Side-chain swaps in a nanobody against SufBD

The target, SufBD protein from Bacillota (possibly one domain of it): MNEREELLARLTDRDAKAACAYADAVVAESQESDRYSPYLDDLTALLRHKNSLVRNRAISILAANARWDSKNRYDALMDEFLSHVTDEKPITARRCVQALWSISAAKPNLIPRIRSA

The starting nanobody: EVQLAESGGGLVEPGGSLRLSCAASGRTDRIFLIGWGRQAPGKQRELVATIVMGEYIVYVDSVKGRFTISRDNAKNTVYLQMNSLKPEDTAVYYCNAWTAVSETDLSQSWGQGTQVTVSS

The site combined a helical surface of the target (Leu82, Val85, Arg94, Val97, Gln98, Leu100, Trp101) with a loop around its Pro112. The binder's CDR1 and CDR3 gathered around target Val97 and Trp101, while CDR2 covered Leu82, Val85 and the loop. Numbering runs sequentially along each chain, without an antibody scheme. All structures and outcomes here were computed, not measured. Each design was compared with the parent sequence, meaning the best one up to then.

The first design swapped Phe32 to Tyr and Tyr59 to Asn. Phe32 had rested on target Leu100 and Trp101, while Tyr59 only grazed target Thr86. Following these swaps, the modelled complex was less stable. Tyr32 added a hydrogen bond to the target's Trp101 backbone, but binder Tyr56 lost its bond to the target's Leu110 backbone. A hydroxyl may be costly in that greasy spot, though either swap could be responsible.

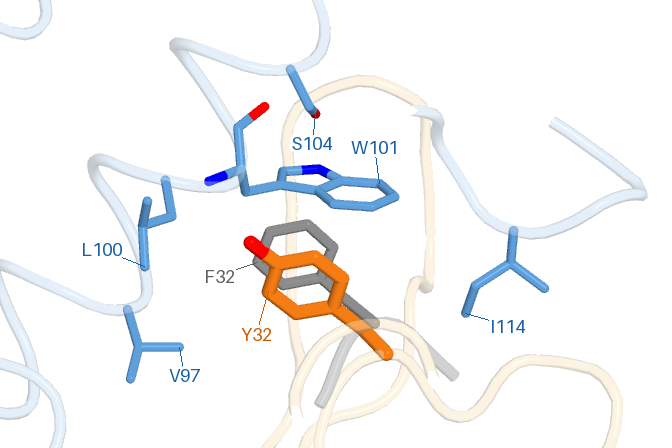
Phe32 to Tyr near target Val97, Leu100 and Trp101, with the old side chain gray, the new one orange and target residues blue. Here and below, any dashes link polar atoms that lie close in one sampled model; some don't hold up in repeat predictions, and the text doesn't count them.

Next came Trp98 to Tyr and Ala100 to Pro in CDR3. Trp98 had touched target Arg94 and Val97, and Ala100 target Trp101. After these swaps, the binder was predicted to bind tighter, and both were carried forward. Tyr98 kept Val97, Pro100 kept Trp101, and binder Leu106 gained packing and a backbone hydrogen bond with target Gln98. Proline may have steadied the loop, or the smaller ring let it settle closer.

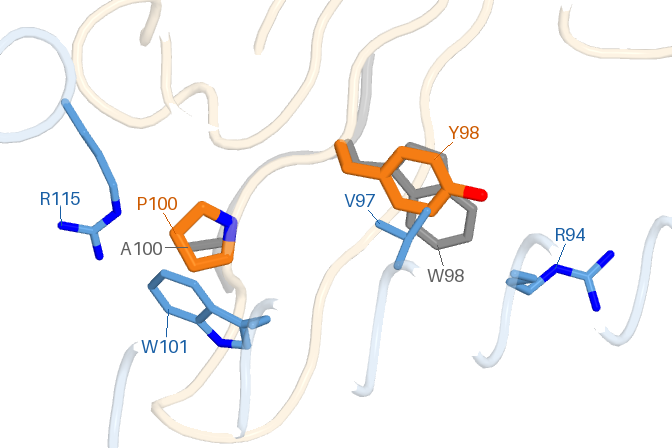
Trp98 to Tyr and Ala100 to Pro beside target Arg94, Val97 and Trp101.

Val52, which lay against target Leu82, then went to Ile, and Pro100, against target Trp101, to Met. Per the model, this probably lowered affinity. Ile52 touched target Val85 instead, Met100 stayed on Trp101, and binder Leu106 stopped packing against target Gln98. Either extra bulk at 52 or a floppier CDR3 could explain it.

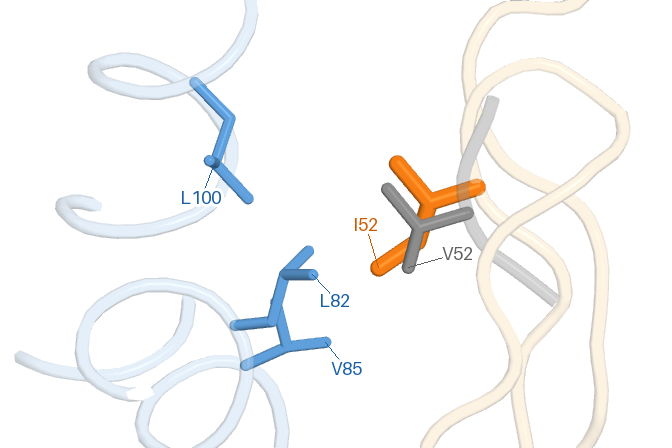
Val52 to Ile among target Leu82, Val85 and Leu100.

Another design swapped Ser102 to Gln and Leu106 to Glu. Ser102's backbone had bonded to target Trp101, and Leu106 had covered target Val97, Gln98 and Trp101. Bearing these swaps, the binder was expected to bind far less strongly, and the model could not place it reliably. Putting a charge on that hydrophobic patch is the likelier cause, though it was not tested alone.

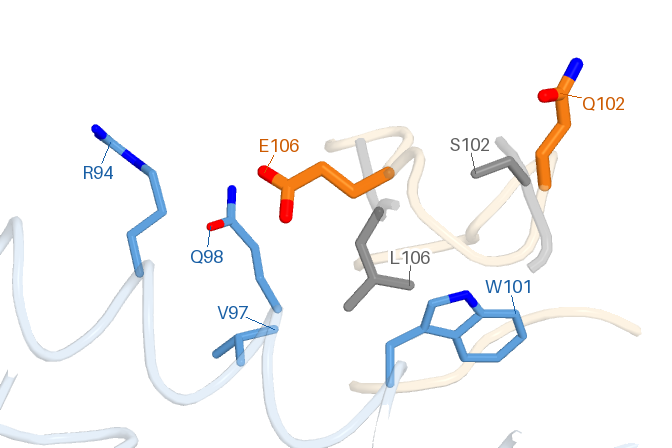
Leu106 to Glu and Ser102 to Gln near target Arg94, Val97, Gln98 and Trp101.

Phe32, now touching target Val97, Leu100 and Trp101, was swapped by itself to His. If I had to sum up the prediction, it'd be much worse. No dependable binding mode emerged. Histidine is aromatic but smaller and more polar, so this spot apparently needs a hydrophobic ring.

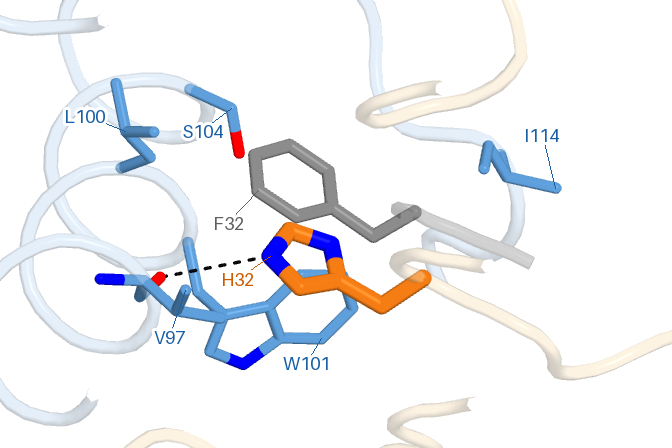
Phe32 to His facing target Val97, Leu100 and Trp101.

The same Phe32 went to Glu, while Tyr59, at the edge of target Thr86, went to Arg. Compared with the parent sequence, the pair was predicted to reduce affinity sharply. The binder's position was again uncertain. A buried carboxylate would fit the trouble with polar groups at 32, although Arg59 may have contributed.

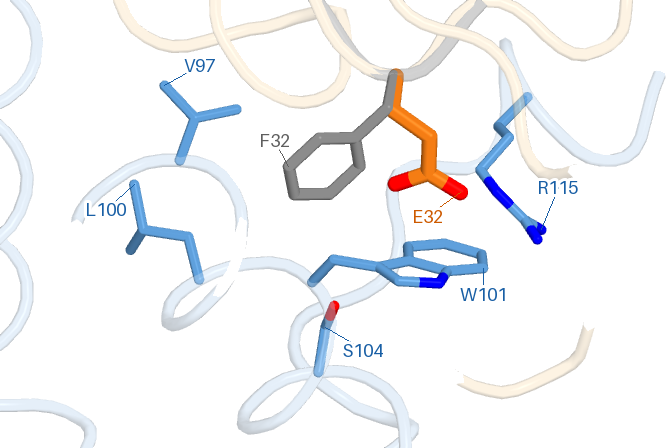
Phe32 to Glu, laid onto the earlier design's pose, near target Val97, Leu100 and Trp101.

Met53 to Phe came with Asp105 to Glu. Met53 had leaned on target Pro112, and Asp105 had only brushed target Gln98 and Trp101. Following these swaps, the computed complex was about equally stable, so the parent sequence stayed. Phe53 reached target Ile111 as well as Pro112, and Glu105 remained peripheral. The added contact brought no evident gain.

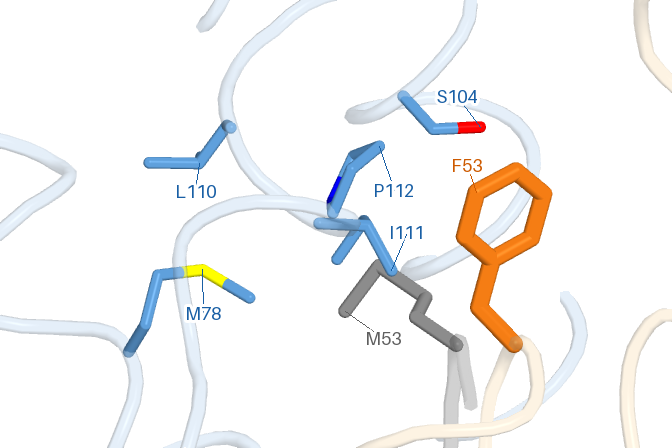
Met53 to Phe by target Leu110, Ile111 and Pro112.

That peripheral Asp105 to Glu swap was then paired with Glu55 to Val, where Glu55 had no consistent target contact. After this, the binder likely bound tighter in the model, and both swaps were kept. Val55 settled on target Pro112, and binder Tyr56 regained its bond to the target's Leu110 backbone. Since Glu105 still made little contact, I suspect a small hydrophobe suited the nonpolar loop better than an acid did.

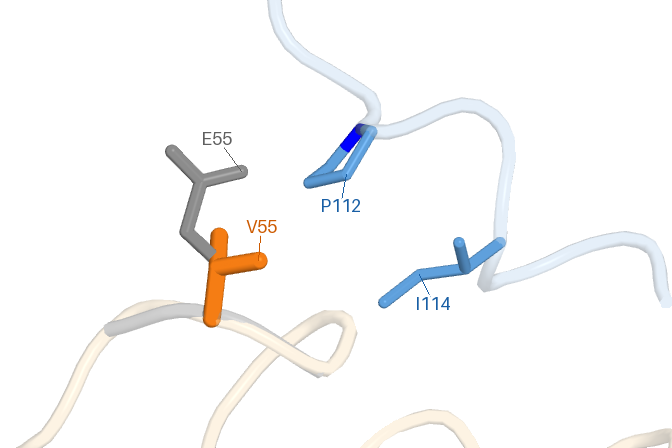
Glu55 to Val near target Pro112 and Ile114.

Val52 to Ile returned alongside Tyr98 to Phe; the old residues had touched target Leu82 and Val97, respectively. Per the model, the combination probably lowered affinity. Ile52 again traded Leu82 for target Val85, Phe98 kept Val97, and binder Tyr56 lost its Leu110 bond. The repeated shift suggests that valine fits better, but the missing hydroxyl could also matter.

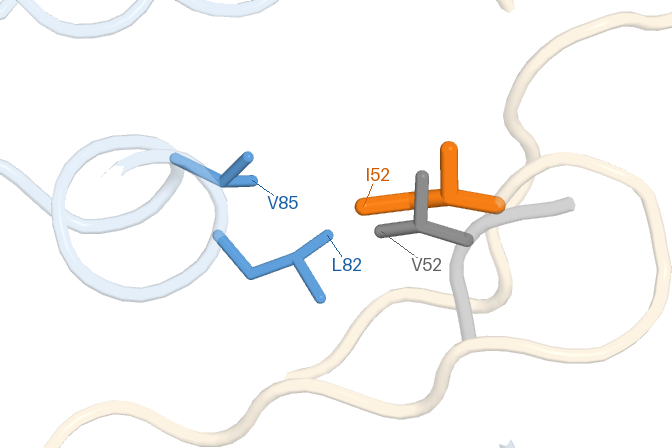
Val52 to Ile next to target Leu82 and Val85.

Glu103, whose backbone bonded to target Trp101, was swapped alone to Trp. Bearing this swap, the binder was predicted to bind less strongly. The backbone bond survived and the ring found no new partner, so the contacts don't explain the drop. Losing an acid near target Arg113 is one possibility.

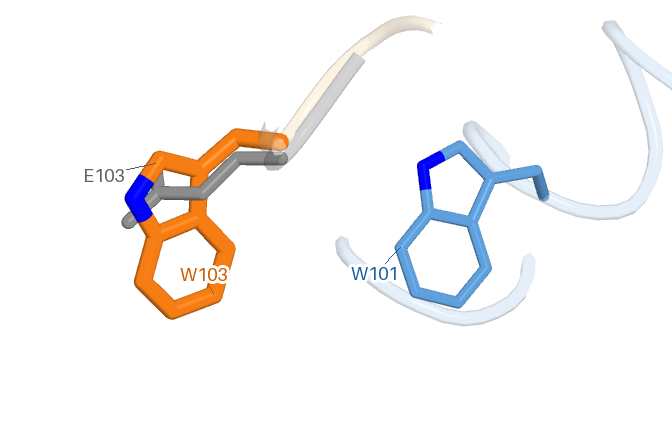
Glu103 to Trp beside target Trp101.

Leu33 to Arg and Val58 to Tyr replaced residues that had sat against target Val97 and Leu82, respectively. In short, the predicted result was far worse, with no trustworthy docking. A charge against valine and a big ring in a small residue's place could each have disrupted the fit.

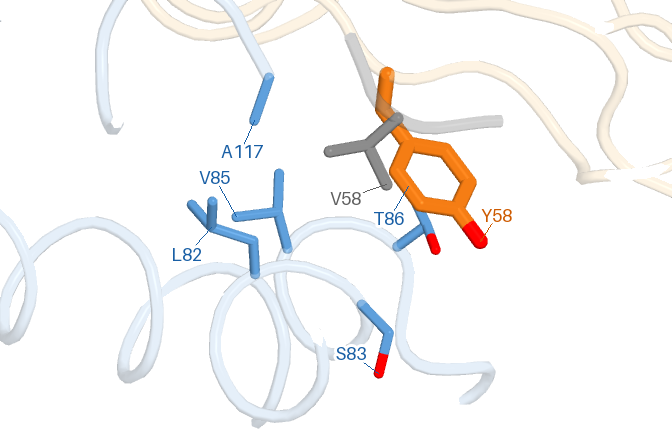
Val58 to Tyr near target Leu82, Val85 and Thr86.

Val55, on target Pro112, next went to Gln, and Tyr98, on target Val97, to Glu. Compared with the parent sequence, this was predicted to reduce affinity. Both contacts persisted and Glu98 formed a salt bridge with target Arg94, but binder Phe32 lost Val97 and binder Tyr56 lost its Leu110 bond. The salt bridge apparently could not repay making two packing residues polar.

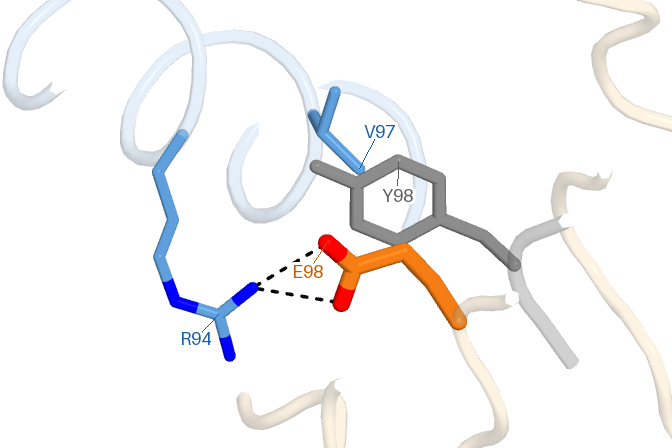
Tyr98 to Glu by target Arg94 and Val97.

Tyr56 was swapped alone to Ser. It had spanned target Leu82 and Pro112 and bonded to the target's Leu110 backbone. Following the swap, the modelled complex was more stable, and this became the parent sequence. Ser56 scarcely reached Leu82, but its neighbors rearranged: binder Val55 moved from Pro112 to Leu82, Phe32 traded target Val97 for Ile111, and binder Arg30 bonded to the target's Ser116 backbone. Despite its own contacts, the tyrosine may have obstructed a better overall fit.

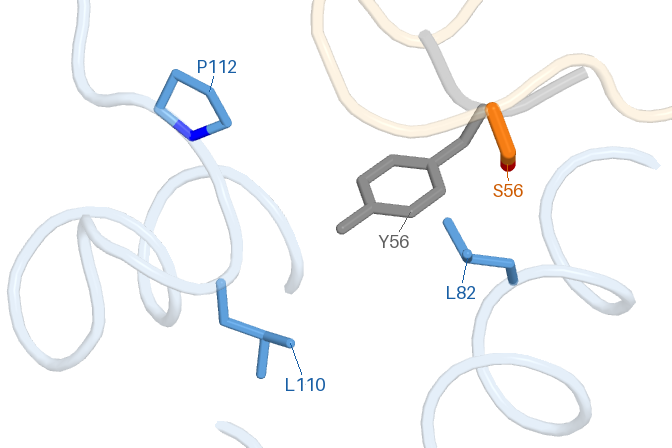
Tyr56 to Ser near target Leu82, Leu110 and Pro112.

Gly54, just within reach of target Pro112, went to Pro, while Tyr98, on target Val97, went to Phe. After these swaps, the binder was expected to bind much more loosely. Pro54 touched target Ile111 and Pro112 and Phe98 kept Val97, but binder Val55 lost Leu82 and Ile111, and Arg30 lost its Ser116 bond. Proline may have distorted the CDR2 turn, though Phe98 cannot be cleared.

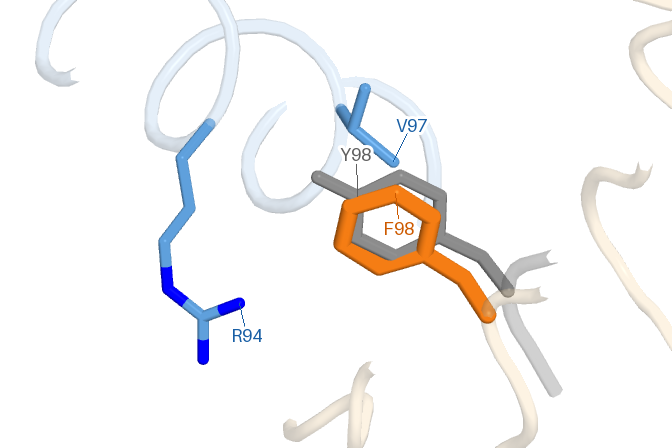
Tyr98 to Phe near target Arg94 and Val97.

The same Gly54 went to Arg, together with Ser102 to Tyr at the backbone bond to target Trp101. Per the model, this probably lowered affinity greatly. Neither new residue held a stable contact, and binder Arg30, Phe32 and Val55 lost the contacts gained with Ser56. Both loop positions may lack room for large side chains.

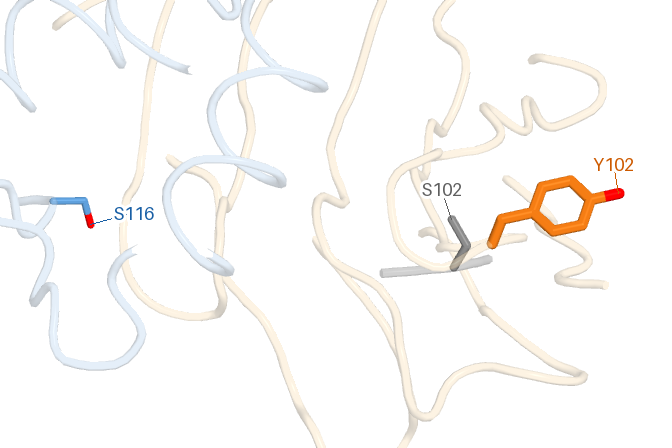
Ser102 to Tyr near target Ser116.

Gly54, at the fringe of target Pro112, was also swapped by itself to Ser. Bearing this swap, the binder was predicted to bind less strongly. Ser54 made no lasting contact, and binder Arg30 and Val55 lost the same partners as with Pro54. This suggests the turn needs a backbone shape that glycine adopts most easily.

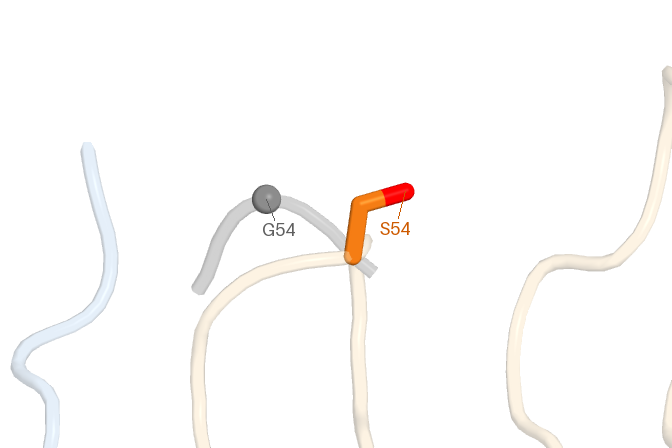
Gly54 to Ser, with the old binder laid onto the new pose and no target residue close enough to draw.

The best design overall carried Glu55 to Val, Tyr56 to Ser, Trp98 to Tyr, Ala100 to Pro and Asp105 to Glu. It was predicted to bind far better than the start, with a confidently modelled interface.

Its sequence: EVQLAESGGGLVEPGGSLRLSCAASGRTDRIFLIGWGRQAPGKQRELVATIVMGVSIVYVDSVKGRFTISRDNAKNTVYLQMNSLKPEDTAVYYCNAYTPVSETELSQSWGQGTQVTVSS

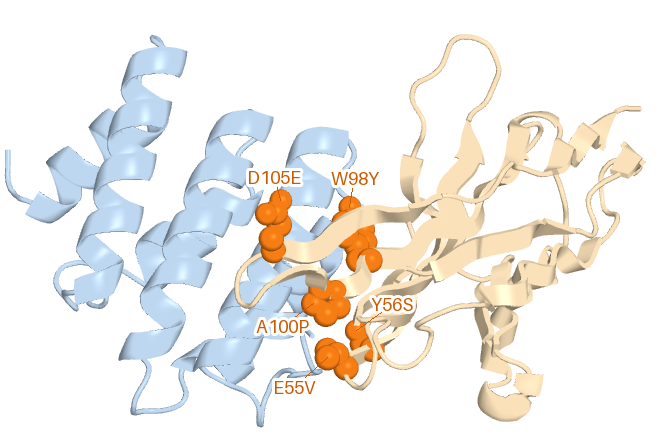
The whole final complex, with the target pale blue, the binder pale orange and side chains that differ from the start as orange spheres.

For this target, the predictions favor a hydrophobic center: binder Phe32 against target Leu100, Trp101, Ile111 and Ile114, with binder Leu33, Tyr98 and Leu106 covering target Val97 and binder Pro100 against Trp101. Around target Leu82 they favor compact side chains, with valines at binder 52, 55 and 58, serine at 56 and glycine in the turn at 54. Polar contacts belong at the rim, where binder Ser102 and Glu103 bond through their backbones to target Trp101, Glu103 pairs with target Arg113, and binder Arg30 reaches the target's Arg115 and Ser116 backbone. They argue against polar or charged groups in the center, replacing Gly54 and crowding Leu82, even when a swap adds a hydrogen bond or salt bridge.